# Mutations in a minibinder against YbaQ

The binder covered a surface made of the target's N-terminal stretch, an acidic helix and a neighbouring patch of aromatic and small side chains. The target was the HTH-type transcriptional regulator YbaQ from Sulfurospirillum diekertiae, and the binder was a helical protein of 91 residues.

Target sequence: MKMMHREPTHPGVFLEEDYFKPLGLTHEEAAKLLGIDISMLEALLQKELRVSQELAMRLERVFKTEWEFWVNAQRAYDVWRQNQINTNTKV

Starting binder: QVDLLELKVFKNLYISLRKDNKKSPLSPKRKLKRIERILDYLKDEVEYYKEKLKESNEKDKEIKKLLKEFEEAYKAFKKLRDEVLKKVKKQ

All structures and all gains, losses and ties reported here were computed, not measured. Each mutant was built on the working design, the best so far, and compared with it. Mutated residues always belong to the binder.

## The N-terminal stretch and the acidic helix

The first mutant had asparagine in place of Glu6, a helix 1 residue that hydrogen-bonded to target His5 and packed against target Pro8. For binding, the mutation was predicted to be detrimental. No reliable pose emerged, but the shorter, uncharged side chain may have suited this basic stretch less well.

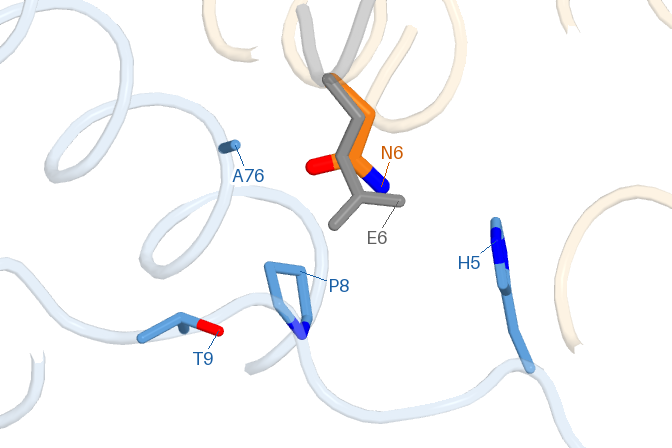
Asparagine in place of Glu6 near target His5 and Pro8, with the old side chain gray, the new one orange and target residues blue. Dashes in these pictures mark polar contacts in a single prediction; the discussion ignores those that don't recur across predictions.

Next came leucine in place of Arg34, threonine in place of Arg37 and aspartate in place of Glu55, all in helix 2. Both arginines had formed salt bridges with target Asp18, while Glu55 grazed target Met3. The binder ended up with far worse predicted binding and could not be placed with confidence. Losing the charges around Asp18 was the likeliest cause, though no mutation was tested alone.

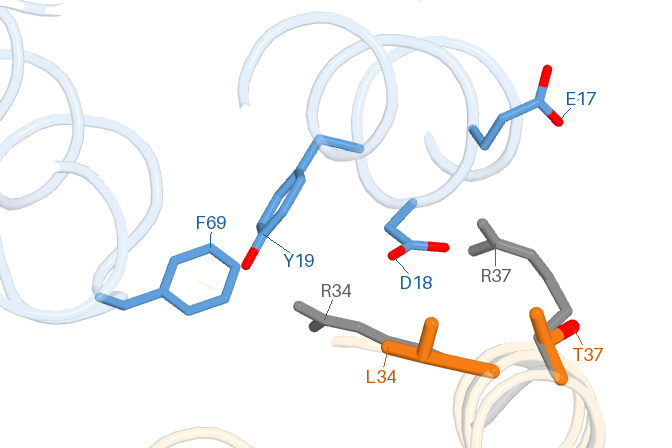
Leucine in place of Arg34 and threonine in place of Arg37, overlaid on the working design's pose near target Asp18.

Another mutant combined tyrosine in place of Ser16, serine in place of Leu26 and aspartate in place of Tyr41. Ser16 had brushed target Thr65, Leu26 had brushed target Asp18 and Leu23, and Tyr41 had rested on target Arg6. The complex was predicted to hold less tightly. Its pose was too uncertain to single out a cause.

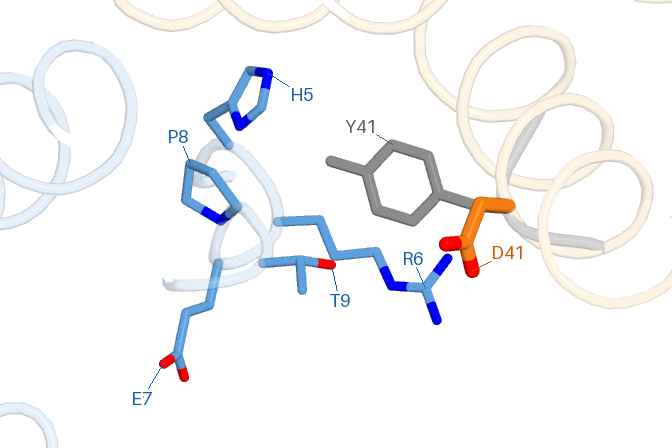
Aspartate in place of Tyr41, overlaid on the working design's pose near target Arg6 and Thr9.

## Around target Glu66 and Phe69

Arginine in place of Lys19 altered a loop residue that formed a salt bridge with target Glu66. Per the model, this probably boosted affinity, and it entered the working design. The bridge persisted, perhaps helped by arginine's broader charged group. Elsewhere, binder Asp40 paired with target Arg6, while binder Val2 and Asp3 lost contact with target His5.

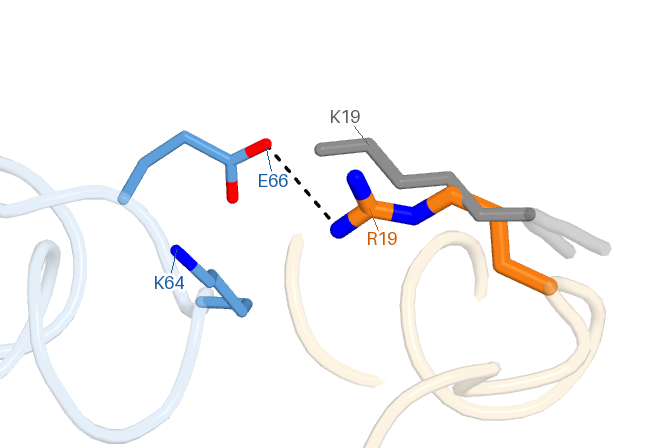
Arginine in place of Lys19 beside target Lys64 and Glu66.

Leucine in place of Asn12 changed a helix 1 residue that lay against target Phe69. The prediction amounted to a large downgrade in binding. No dependable pose was found, so the reason remained unclear.

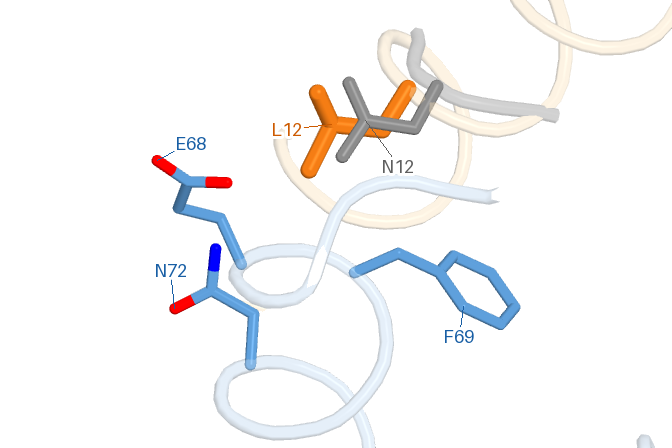
Leucine in place of Asn12 near target Glu68, Phe69 and Asn72.

## Along both binding helices

The next mutant had methionine in place of Lys8, phenylalanine in place of Arg30 and aspartate in place of Glu45. Lys8 had packed on target Asn72, Arg30 had lain on target Pro22 and hydrogen-bonded to its backbone, and Glu45 had hydrogen-bonded to target His5. Together the mutations had little effect on predicted binding and were not kept. In a shifted pose, Met8 still touched Asn72, Phe30 covered target Pro22 and Leu23, and Asp45 held His5 while pairing with target Arg6. Binder Asp40 lost its bridge to Arg6, so gains and losses may have cancelled.

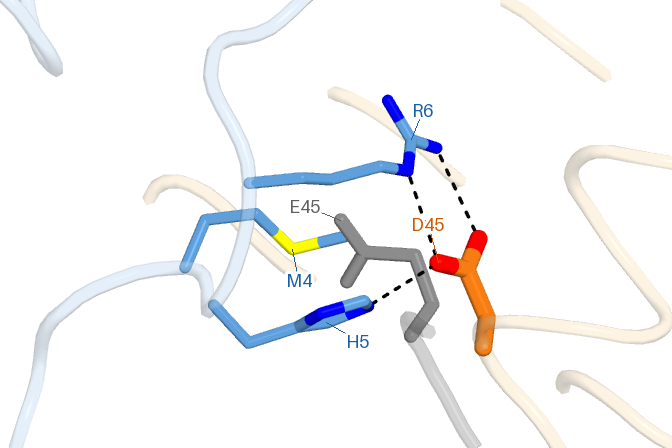
Aspartate in place of Glu45 beside target Met4, His5 and Arg6.

Leucine in place of Asn12 returned, now with glutamine in place of Ser16 and glutamate in place of Tyr41. The old residues had touched target Phe69, Thr65 (lightly), and Arg6 and Pro8, respectively. The combination was predicted to be beneficial, and all three were carried forward.

Leu12 packed on target Glu66, Glu68 and Phe69, and Gln16 on target Thr65. Glu41 formed a salt bridge with target Arg6 and a hydrogen bond with target Thr9, and binder Glu6 replaced Asp40 as another partner of Arg6. Glutamate may have had the reach that aspartate lacked at position 41, though neither was tested alone. Since Leu12 by itself had fared badly, its effect apparently depended on the accompanying mutations.

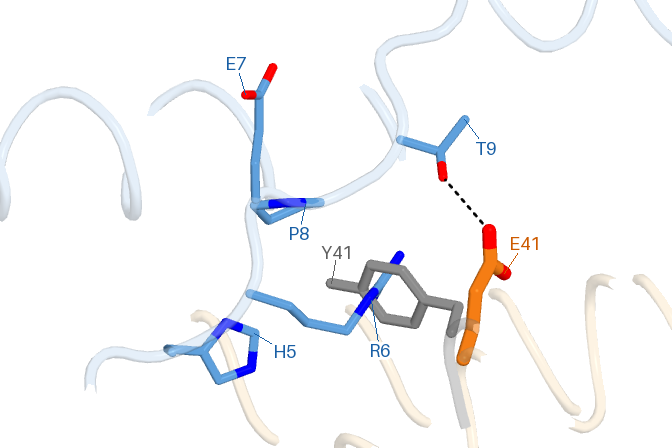
Glutamate in place of Tyr41 beside target Arg6, Pro8 and Thr9.

Threonine in place of Val9 was paired with serine in place of Arg30. Val9 had sat among target Phe14, Phe69, Asn72 and Ala73, and Arg30 against target Pro22. The binder came out with better predicted binding, and both mutations were kept. Binder Thr9 stayed on Phe14 and hydrogen-bonded to Asn72, as did the backbone of binder Leu5, while Ser30 hardly reached Pro22. Threonine, shaped like valine but bearing a hydroxyl, plausibly suited this partly polar site, although the pair could not be separated.

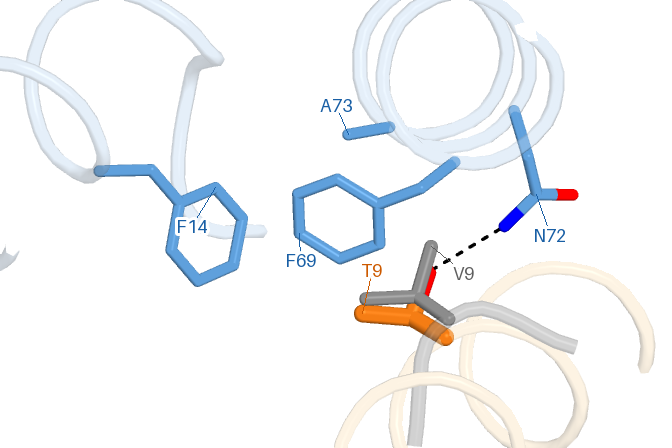
Threonine in place of Val9 among target Phe14, Phe69, Asn72 and Ala73.

## Near target Arg75 and His5

One mutant carried threonine in place of Leu5 and isoleucine in place of Pro25. Leu5 had packed on target Arg75 and Ala76, and Pro25, in the loop, on target Leu23. The modelled complex bound less tightly than the working design. Thr5 preserved the old contacts and Ile25 added target Phe63, so the contacts did not explain the loss. Threonine's poorer fit in helices, or a looser loop, might have contributed.

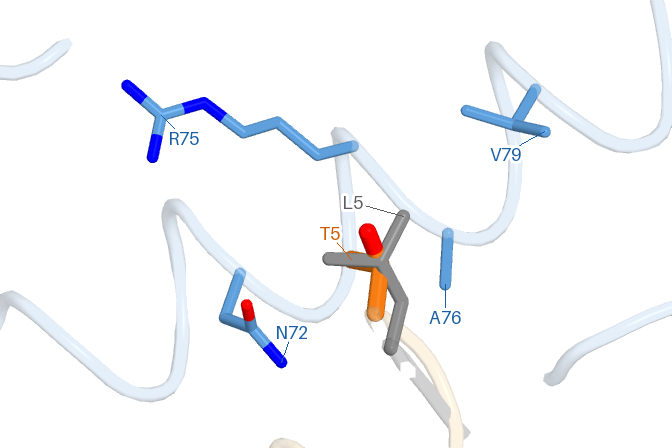
Threonine in place of Leu5 near target Asn72, Arg75 and Ala76.

Asparagine in place of Glu45 changed a helix 2 residue that by now packed on target His5 and Arg6, hydrogen-bonding to the former and forming a salt bridge with the latter. Per the model, it probably lowered affinity sharply. Asn45 made only a hydrogen bond to Arg6, and helix 1 lost its hydrogen bonds to target Asn72. The missing charge seemed more important than length, since aspartate had been tolerated in an earlier combination.

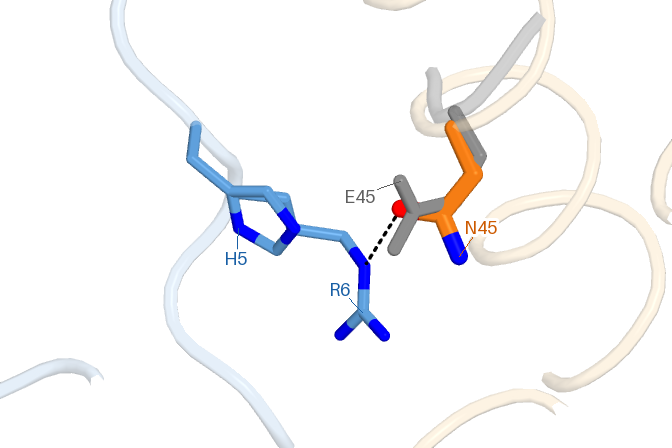
Asparagine in place of Glu45 beside target His5 and Arg6.

Tyrosine in place of Leu5 came with isoleucine in place of Glu51. Leu5 had lain on target Arg75 and Ala76, and Glu51 on target Met3. The pair counted as neutral for predicted binding and was set aside. Tyr5 added a hydrogen bond to Arg75 and reached target Val79, while Ile51 stayed on Met3. There was apparently room for a ring at position 5, but the extra contacts brought no net gain.

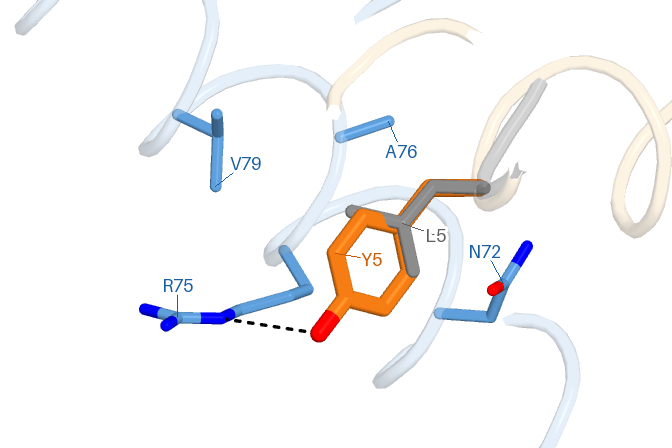
Tyrosine in place of Leu5 near target Arg75, Ala76 and Val79.

Tyrosine in place of Glu45 again altered the partner of target His5 and Arg6. In this binder, it severely impaired predicted binding. Tyr45 found no lasting contact, and binder Val2, Tyr48 and Glu51 lost packing on the target's N-terminal stretch. This too suggested that an acid here anchored that stretch.

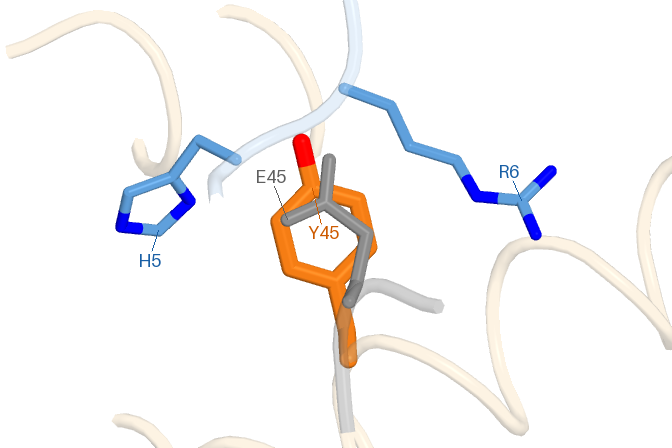
Tyrosine in place of Glu45 near target His5 and Arg6.

## The helix 1 face and the periphery

Serine in place of Lys8, leucine in place of Phe10 and isoleucine in place of Gln16 were introduced together. Lys8 had packed on target Asn72 and Gln16 on target Thr65, while Phe10 skimmed target Arg6. The set was predicted to be strongly detrimental. No trustworthy pose resulted, leaving open whether lost contacts or a disturbed helix mattered more.

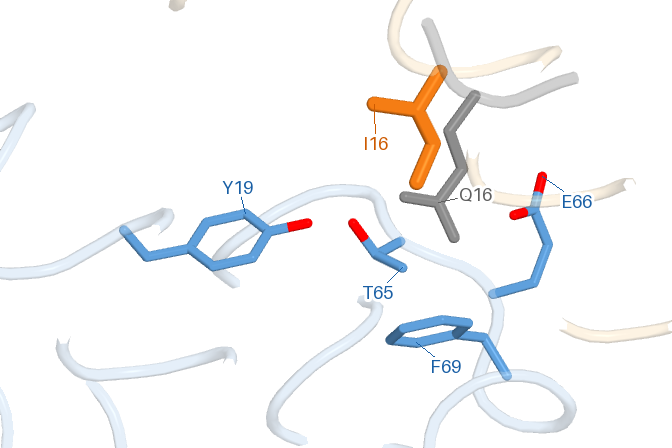
Isoleucine in place of Gln16, overlaid on the working design's pose near target Tyr19, Thr65 and Phe69.

Threonine in place of Leu66 changed a helix 3 residue with no persistent target contact. The binder ended up binding better in the prediction, and the mutation joined the working design. Thr66 also stayed clear of the target, so the contacts offered no explanation.

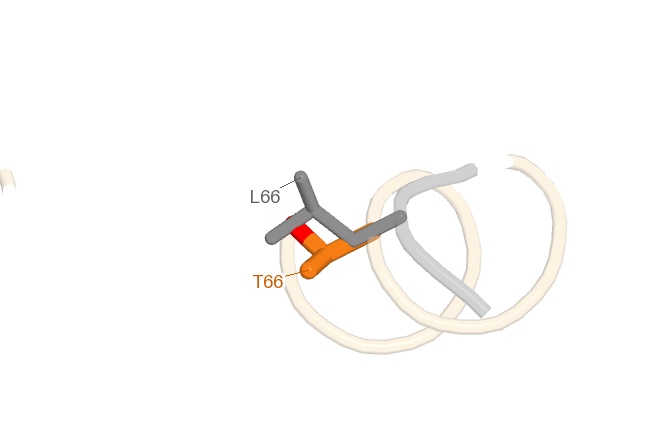
Threonine in place of Leu66, with no target residue close enough to be drawn.

The following mutant had lysine in place of Arg18, isoleucine in place of Leu26 and glutamate in place of Asp82. Of these, only Leu26 had steadily touched the target, at Pro22. The complex was expected to be less tight. Ile26 packed on target Leu23 instead, and the other two remained out of contact. Its branched shape may have suited the loop less well, but it was not isolated.

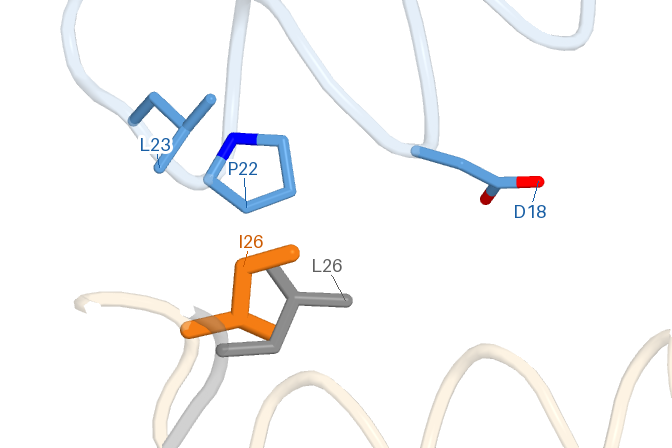
Isoleucine in place of Leu26 near target Pro22 and Leu23.

Alanine in place of Leu13 was combined with asparagine in place of Glu45. Leu13 had packed on target Phe14 and Phe69, and Glu45 had held target His5 and Arg6. The model indicated a probable steep fall in affinity. Both new side chains made only glancing contact. Asn45 alone had already caused a large drop, so the cost of trimming Leu13 remained unknown.

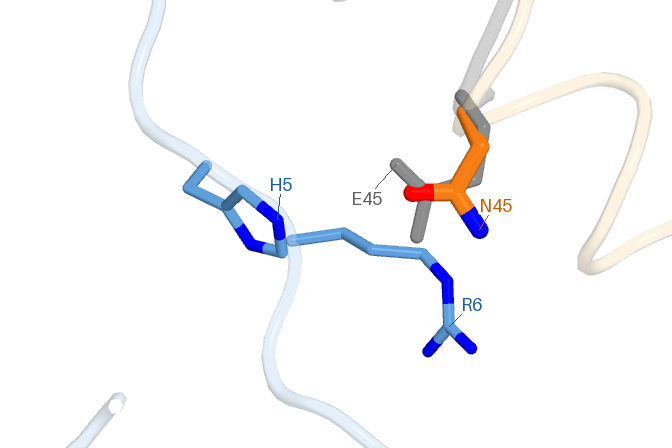
Asparagine in place of Glu45, from the double mutant, near target His5 and Arg6.

Glycine in place of Ser24 altered a loop residue that made no stable contact with the target. This was a major downgrade in predicted binding. Gly24 made no contact either, but binder Leu26 left target Pro22 and binder Thr9 left target Phe14. Added flexibility may have unsettled the loop and the adjoining helix.

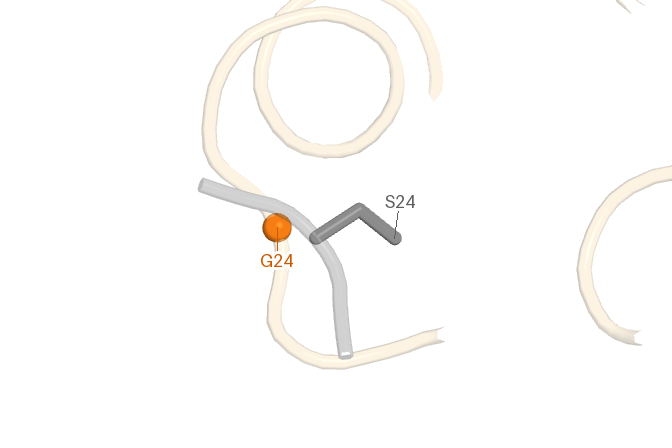
Glycine in place of Ser24, with no target residue near enough to be shown.

## The interface as a whole

The best design was the mutant that introduced Thr66, which also carried Thr9, Leu12, Gln16, Arg19, Ser30 and Glu41. Its predicted binding was far better than that of the starting binder, and its interface was modelled with confidence.

Final binder: QVDLLELKTFKLLYIQLRRDNKKSPLSPKSKLKRIERILDELKDEVEYYKEKLKESNEKDKEIKKTLKEFEEAYKAFKKLRDEVLKKVKKQ

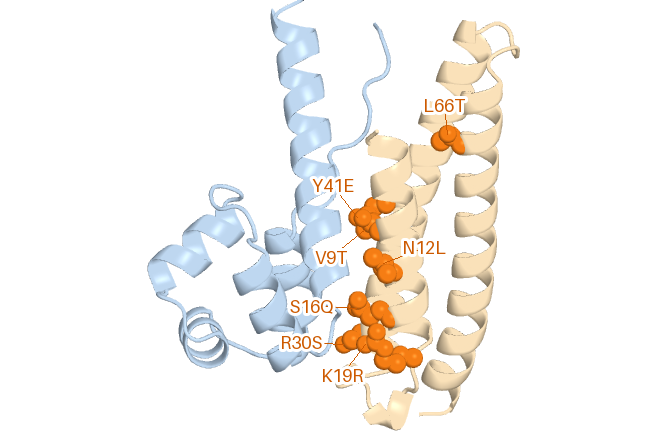
The final complex, with the target pale blue, the binder pale orange and side chains differing from the start as orange spheres.

The predictions favored matching the target's charges. Binder Glu6, Glu41 and Glu45 gathered around target Arg6, with the clearest evidence for an acid at position 45. Binder Arg34 and Arg37 paired with target Asp18, and arginine was preferred to lysine at position 19, opposite target Glu66.

Along helix 1, the favored design set nonpolar side chains on nonpolar surface: Val2 on target Val79 and Trp80, Leu5 on target Ala76, and Leu12 and Leu13 on target Phe69. Polar groups sat where they had partners, with binder Thr9 hydrogen-bonding to target Asn72 and Gln16 to target Tyr19. Binder Pro25 and Leu26 covered target Leu23 and Pro22, and Tyr48 lay along the N-terminal stretch.

The predictions argued against removing the charge at binder position 6 or 45, replacing both arginines facing target Asp18, putting glycine at position 24, and introducing Leu12 without its accompanying mutations.